# Fitting a nanobody to an FeS cluster biogenesis protein

How does a protein grip a surface where oily side chains lie among backbone polar groups and charges? It must cover the hydrocarbon without leaving polar atoms stranded away from water. This is the problem posed by the target, an FeS cluster biogenesis domain-containing protein from Gammaproteobacteria, at a site formed mainly by strands and an adjoining helix.

Target sequence: MITVSPAAAEQIRKSAEETDAEGMCLRVAARVTPDEALDYGMGFDDPRDDDLRNTSEGIDIVVAPSSADLLHGTHIDYVQLETGEYNFIFQNPNDPAQKPIKE

Starting nanobody: QVKLQESGGGLVQPGESLTLSCAVSVRFFQFYSLGWYRQAPGKQREMVASITIGGTTNYLDSVKGRFTVSRDNTKNTVKLQMNSLKPEDTAIYYCNADNSVLRPGDEYWGQGTQVTVSS

The two are predicted to dock like this:
């Protein structure tokens, strides 16, 4: 199950309107890189019969079976970085590059 | 039509700096990972720096600490700050935008910009 913050949902809706993708699902994908991090992808797409699907903040989200375990429990936010730039971030407990606790 | 246009290349002396910029004309810019690659004559193209849609950066070992990649999602640009340039950095530098994690083949390349560091 993937969730989005209200801020991320607002930006996703704006992107859909600007590109005539209103009414489409947000597809989220992930792939393991050779250096053991995750690559993320997002885009608008129609649902497929074998997709895992959930709704968060009014966004219909689809994930292919190949990405489901990698993305389980991911929260997508849209935040202003210290540089002043806004960016999506993927808060994902399954991503080895993200430290859950201090050691 | 998607276009990637690099700028900022040129001829510099060792130790000098250059900033490369790439304008990316996709409508879903925020959904693309962005990168800089280079190819010197007679060599294979190699990844120099990348920045994911989540803002994570990666660098070729030989440029770590000297090069910095950044993206501006409001201006649809990716930049490469290149400091302490060396003759071995001489190459054509290419901008790349990639969402092939989502869709195979959803990847675009610029035409390249020449960077020459005098020996």
């Amino acid at each position: 199950m993937i969730t989005v913050s209200p801020a991320a949902a607002e930006q996703i809706r704006k992107s859909a309107e600007e590109t005539d993708a209103e009414g489409m699902c947000l597809r989220v994908a992930a792939r393991v890189t050779p250096d053991e991090a995750l690559d993320y992808g997002m885009g608008f797409d129609d649902p497929r019969d074998d997709d895992l699907r959930n709704t968060s903040e009014g966004i219909d989200i689809v994930v292919a079976p190949s990405s489901a375990d990698l993305l389980h429990g991911t929260h997508i936010d849209y935040v202003q970085l210290e540089t002043g730039e806004y960016n999506f971030i993927f808060q994902n407990p399954n991503d080895p590059a993200q430290k859950p606790i201090k050691e | 039509q998607v276009k990637l246009q690099e700028s900022g290349g040129g001829l510099v002396q060792p130790g000098e700096s250059l900033t490369l910029s790439c304008a990316v004309s996709v409508r879903f810019f925020q959904f693309y990972s962005l990168g800089w690659y280079r190819q010197a004559p007679g060599k294979q193209r190699e990844m120099v720096a990348s920045i994911t849609i989540g803002g994570t950066t990666n660098y070729l070992d030989s440029v770590k600490g000297r090069f910095t990649v950044s993206r501006d999602n409001t201006k649809n640009t990716v930049k490469l700050q290149m400091n302490s340039l060396k003759p071995e950095d001489t190459a054509i530098y290419y901008c790349n935008a990639d969402n092939s994690v989502l869709r195979p083949g959803d990847e675009y390349w610029g035409q390249g910009t020449q960077v020459t560091v005098s020996s």

All structures and binding changes here are computed, and none is confirmed by measurement. Numbering is sequential along each chain and follows no antibody scheme. Every mutation is in the binder, and each mutant is built on and compared with the best design so far.

## Gly55→Ala

The Gly55→Ala mutant is predicted to bind more strongly than the starting design and becomes the best design so far. In CDR2, glycine only grazes target Asn87, whereas alanine rests against it, so the methyl group probably improves the fit. Binder Asn73 gains a backbone hydrogen bond to target Glu85, while binder Gly54 loses one to target Asn87.

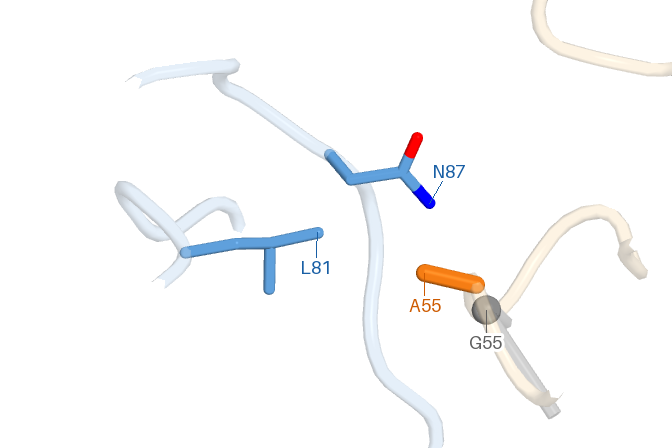
Gly55→Ala beside target Leu81 and Asn87, with the old residue gray, the new one orange and the target blue. These views use one predicted model apiece and draw its polar contacts as dashes; the text counts only contacts that most of the models share.

## Phe31→Trp and Val101→Ala

If we introduce Phe31→Trp and Val101→Ala, predicted binding is much looser. In CDR1, tryptophan keeps phenylalanine's contacts with target Met42, Gly43, Phe44 and Phe88. In CDR3, alanine retains target Arg31 and Asp39 but gives up Ala29, Ala30, Tyr40 and Gly41. Lost packing is a plausible cause, although the larger ring may share the blame.

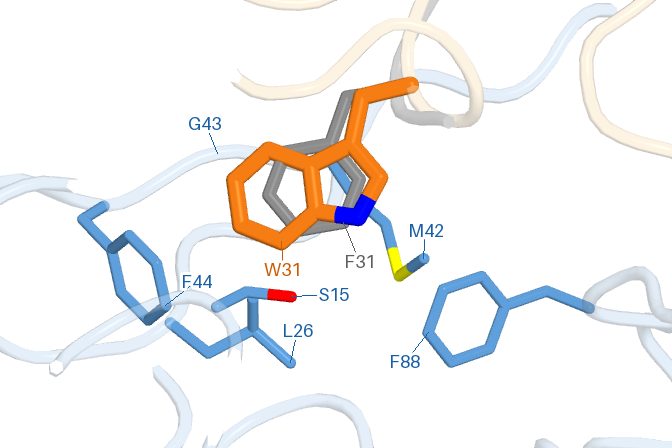
Phe31→Trp near target Met42, Gly43, Phe44 and Phe88.

## Gly54→Phe

For Gly54→Phe, computed affinity is lower. Glycine skims target residues 87–90, while the ring lies against target Tyr40, Ile89 and Phe90. However, binder Ile53 loses target Tyr40, and binder Gln30 loses hydrogen bonds to target Gln11 and Tyr78. The rigid ring seems to disturb existing contacts.

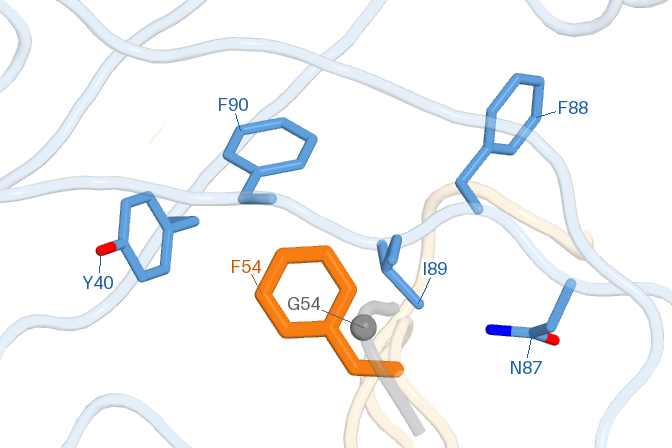
Gly54→Phe with target Tyr40, Ile89 and Phe90.

## Ile53→Leu and Leu102→Phe

The Ile53→Leu, Leu102→Phe mutant is expected to bind on par with the best design so far, which stands. Leu53 keeps isoleucine's contacts with target Tyr40, Gly41, Phe90 and Asn87 and adds Met42. Phe102, like leucine, covers target Arg27, Gly41, Met42 and Gly43. Both positions apparently accept a similar hydrophobic group.

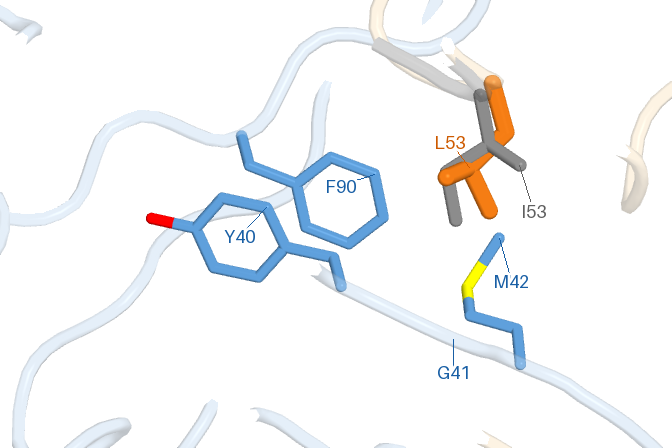
Ile53→Leu among target Tyr40, Gly41, Met42 and Phe90.

## Arg27→Leu, Gln30→Tyr and Gly54→Tyr

With Arg27→Leu, Gln30→Tyr and Gly54→Tyr, modelled binding is much looser. Leu27, in CDR1, still touches target Thr19 but cannot donate arginine's hydrogen bond to its backbone. Tyr30 keeps the bond to target Tyr78 and loses that to Gln11. Tyr54 meets target Tyr40 and Phe90 and bonds to the Leu38 backbone. Lost hydrogen bonds or added bulk could be responsible.

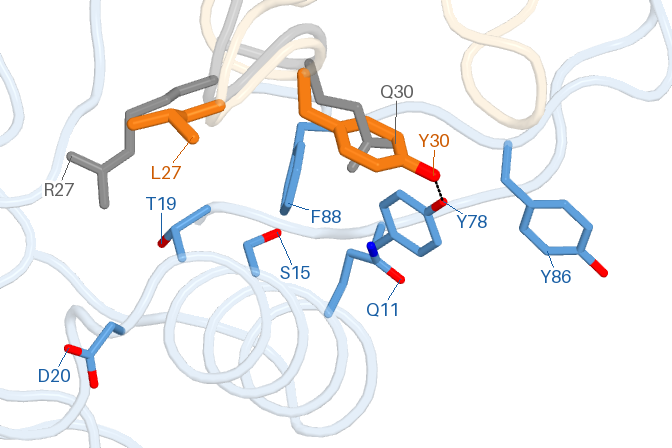
Gln30→Tyr and Arg27→Leu near target Gln11, Thr19, Tyr78 and Phe88.

## Ile53→Leu

For Ile53→Leu alone, predicted affinity is similar, and the mutation is set aside. Moving the side chain's branch point again adds contact with target Met42, showing that an extra contact need not bring a gain.

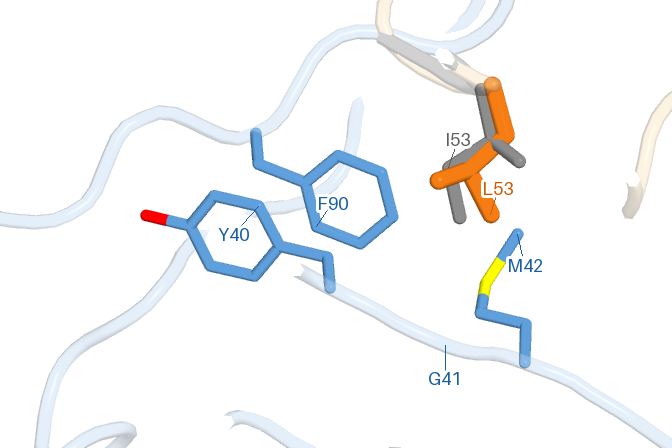
Ile53→Leu beside target Tyr40, Gly41, Met42 and Phe90.

## Gln30→Leu, Ile53→Leu and Leu102→Phe

The mutant combining Gln30→Leu, Ile53→Leu and Leu102→Phe is expected to match the best design so far and is not kept. Leu53 and Phe102 sit as before. Leu30 replaces glutamine's hydrogen bonds to target Gln11 and Tyr78 with nonpolar contact and retains Phe88, which looks like an even trade.

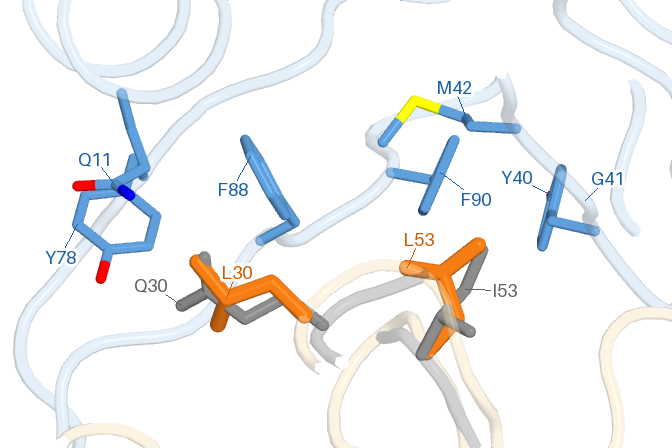
Ile53→Leu and Gln30→Leu with target Gln11, Tyr40, Tyr78, Phe88 and Phe90.

## Phe28→Gln and Val101→Asp

If we introduce Phe28→Gln and Val101→Asp, predicted binding is far looser, and no reliable complex emerges. Phe28, in CDR1, had rested on target Ser15, Thr19 and Phe44, and Val101 had lain beside target Asp39. Losing the ring or bringing acid near acid could each be costly.

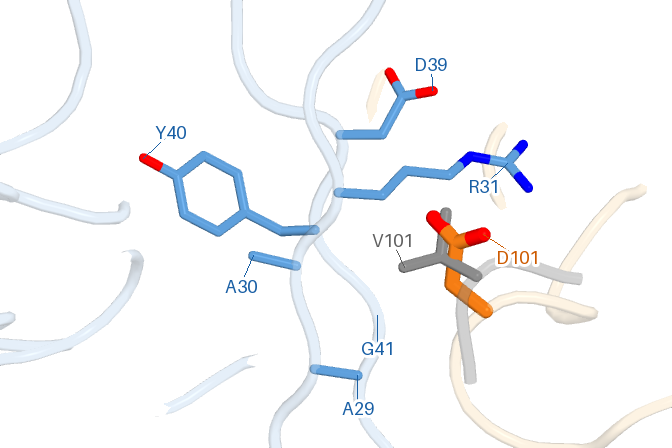
Val101→Asp laid onto the earlier pose, near target Ala29, Arg31, Asp39 and Tyr40.

## Ile53→Pro and Asn99→Asp

For Ile53→Pro with Asn99→Asp, computed affinity is lower. The binder shifts, and neither new residue holds a stable contact. Ile53 had made a backbone hydrogen bond to target Asn87, and Asn99, in CDR3, had bonded to the target Met42 backbone. Proline lacks a backbone NH and aspartate a side-chain donor, which may explain the loss.

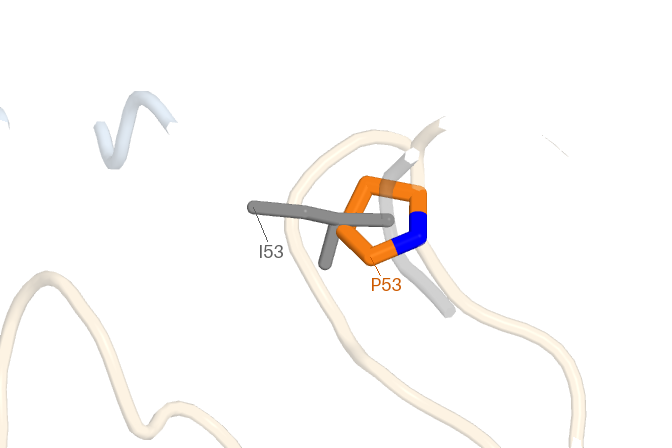
Ile53→Pro, with the old binder laid onto the new pose and no target residue close enough to draw.

## Phe28→Tyr

The Phe28→Tyr mutant is predicted to bind about as well as the best design so far, which remains in place. The ring keeps target Ser15, Thr19 and Phe44, and its hydroxyl bonds to Thr19. That bond may merely repay the cost of shedding water.

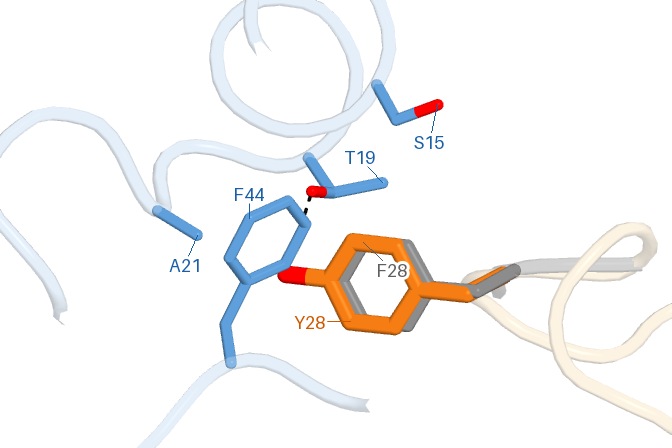
Phe28→Tyr beside target Ser15, Thr19 and Phe44.

## Phe28→Tyr and Gln30→Ala

With Phe28→Tyr and Gln30→Ala, modelled binding holds steady, and neither is adopted. Tyr28 now touches only target Thr19 and Phe44. Ala30 keeps target Phe88 but forfeits the bonds to Gln11 and Tyr78, again suggesting that they are dispensable.

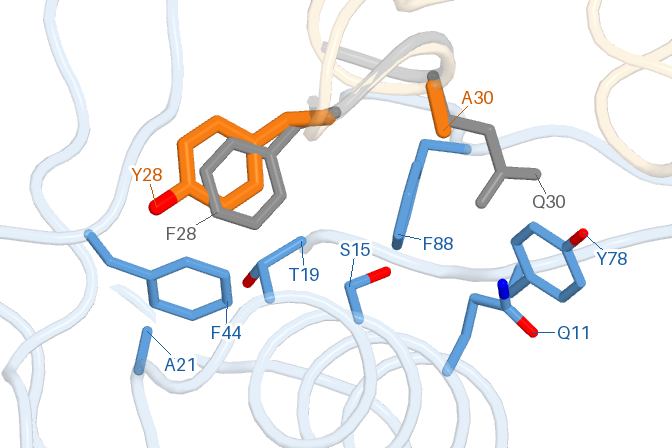
Phe28→Tyr and Gln30→Ala near target Gln11, Thr19, Phe44, Tyr78 and Phe88.

## Gly54→Gln

For Gly54→Gln, predicted affinity is similar, so glycine stays. Glutamine reaches target Tyr40, Ile89 and Phe90 and bonds to the Phe90 backbone. Meanwhile binder Ile53 loses target Gly41, and binder Ala55 loses target Asn87. Gains and losses appear to cancel.

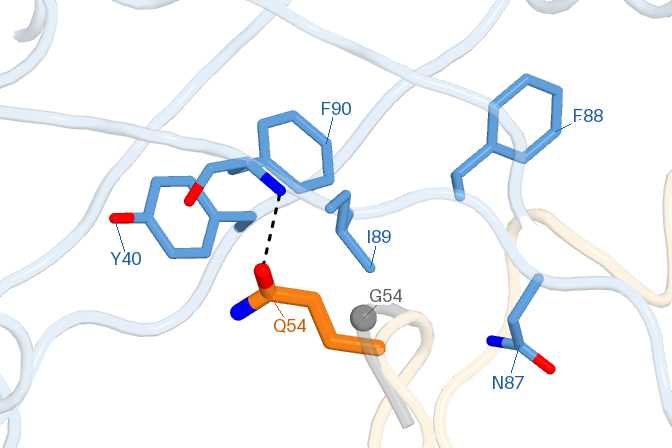
Gly54→Gln with target Tyr40, Ile89 and Phe90.

## Phe31→Ala, Ile53→Leu and Leu102→Phe

The mutant with Phe31→Ala, Ile53→Leu and Leu102→Phe is predicted to bind more strongly and becomes the best design so far. Since the latter two mutations were neutral together, the gain points to Ala31, which keeps only target Met42. Removing the ring may let its neighbors settle: binder Phe28 now reaches target Gly43, and binder Arg27 forms a salt bridge with target Asp20.

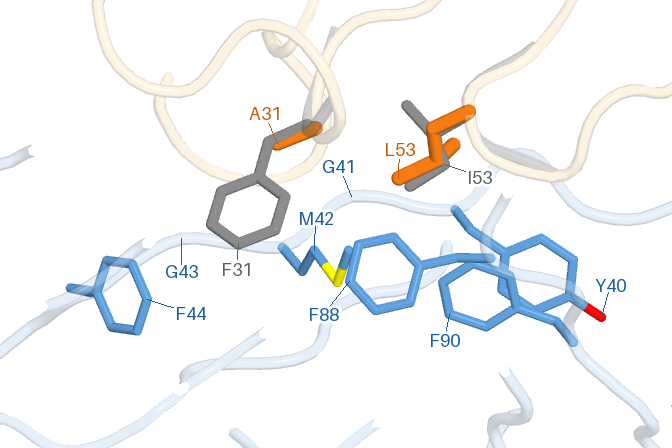
Ile53→Leu and Phe31→Ala among target Tyr40, Met42, Phe44, Phe88 and Phe90.

## Arg27→Glu

If we introduce Arg27→Glu, predicted binding is far looser. The binder's contacts with target Thr19 and Asp20 disappear, and it docks differently, with Glu27 making a backbone hydrogen bond to target Arg31. Reversing the charge probably turns attraction to Asp20 into repulsion.

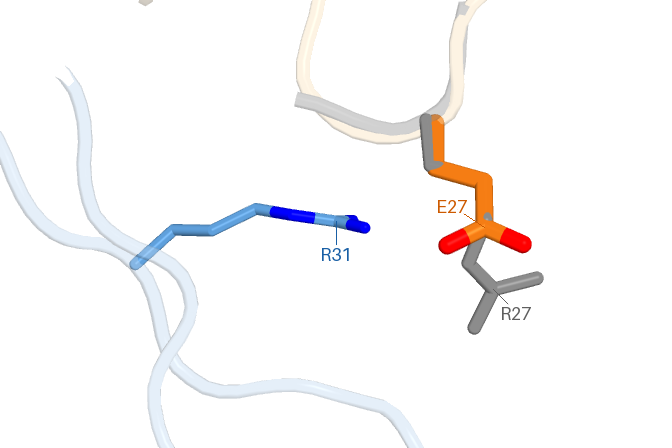
Arg27→Glu near target Arg31, with the old binder laid onto the new pose.

## Ala31→Leu and Ala55→Gly

For Ala31→Leu with Ala55→Gly, computed affinity is much lower, and the model cannot place the binder confidently. Ala31 had touched target Met42, and Ala55 target Leu81 and Asn87. Both mutations replace earlier favorable alanines, but the contacts do not explain so large a loss.

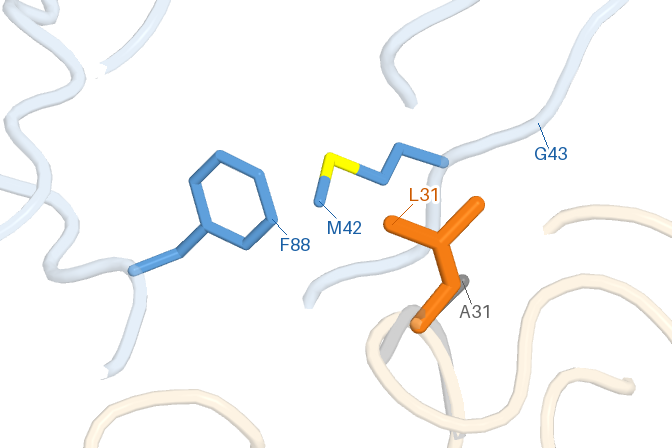
Ala31→Leu laid onto the earlier pose, beside target Met42, Gly43 and Phe88.

## Gln30→Leu and Gly54→Ser

The Gln30→Leu, Gly54→Ser mutant is expected to bind more strongly and becomes the best design so far. Leu30 again trades hydrogen bonds for packing on target Gln11 and Tyr78. Ser54 goes beyond glycine's glancing contact, bonding to the target Phe88 backbone and touching Ile89. Binder Arg103 gains a salt bridge to target Asp45, although binder Ala55 loses its contacts. Leu30 was neutral in another combination, which hints at serine as the cause without isolating it.

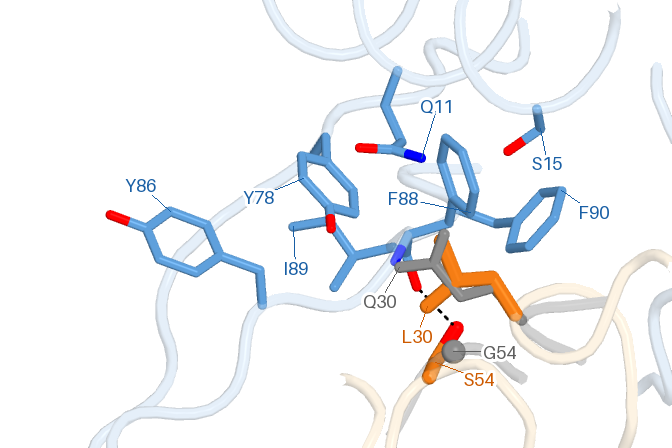
Gln30→Leu and Gly54→Ser with target Gln11, Tyr78, Phe88 and Ile89.

## Phe28→Val

With Phe28→Val, modelled binding is far looser, and no dependable pose is found. The ring had spanned target Ser15, Gly43, Phe44 and Phe88. Valine is also hydrophobic but probably too short for a space that tyrosine could fill.

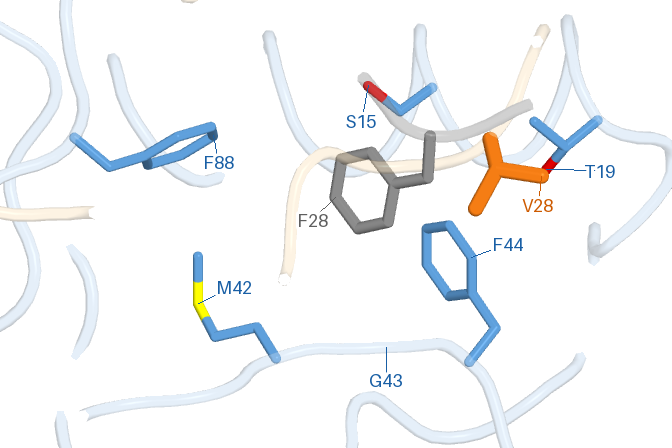
Phe28→Val near target Ser15, Gly43, Phe44 and Phe88.

## What this target asks of a binder

The best design overall carries Gln30→Leu, Phe31→Ala, Ile53→Leu, Gly54→Ser, Gly55→Ala and Leu102→Phe. It is predicted to bind far more strongly than the starting nanobody, through a confidently modelled interface.

Final nanobody: QVKLQESGGGLVQPGESLTLSCAVSVRFFLAYSLGWYRQAPGKQREMVASITLSATTNYLDSVKGRFTVSRDNTKNTVKLQMNSLKPEDTAIYYCNADNSVFRPGDEYWGQGTQVTVSS

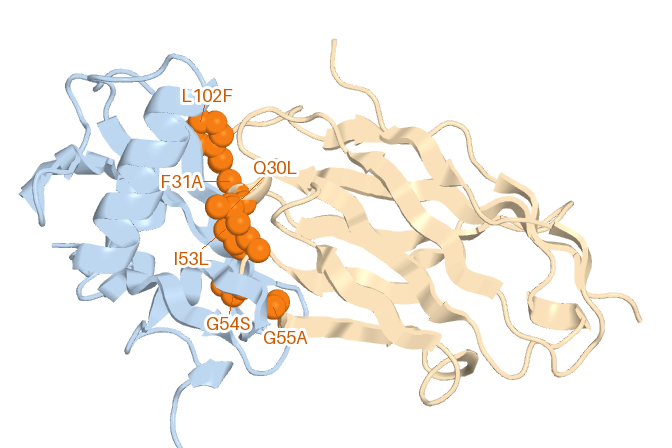
The final complex, with the target pale blue, the binder pale orange and side chains that differ from the start as orange spheres.

In CDR1, the predictions favor a positive charge at binder position 27 facing target Asp20, an aromatic ring at 28 against target Phe44, and a small residue at 31 beside target Met42. Position 30 is more permissive.

In CDR2, they favor leucine or isoleucine at 53 against target Tyr40 and Phe90, alanine at 55, and probably a small polar side chain at 54 that can reach the target backbone. Framework Asn73 adds hydrogen bonds along target residues 85–87.

In CDR3, the favored design retains Asn99 and Arg103 as polar anchors, with Val101 and leucine or phenylalanine at 102 covering the target's strands. The evidence for 99 and 101 comes only from combined mutations, and 103 is untested.

The clearest changes to avoid, by these predictions, are a negative charge at 27, a short side chain at 28 and an aromatic ring at 54.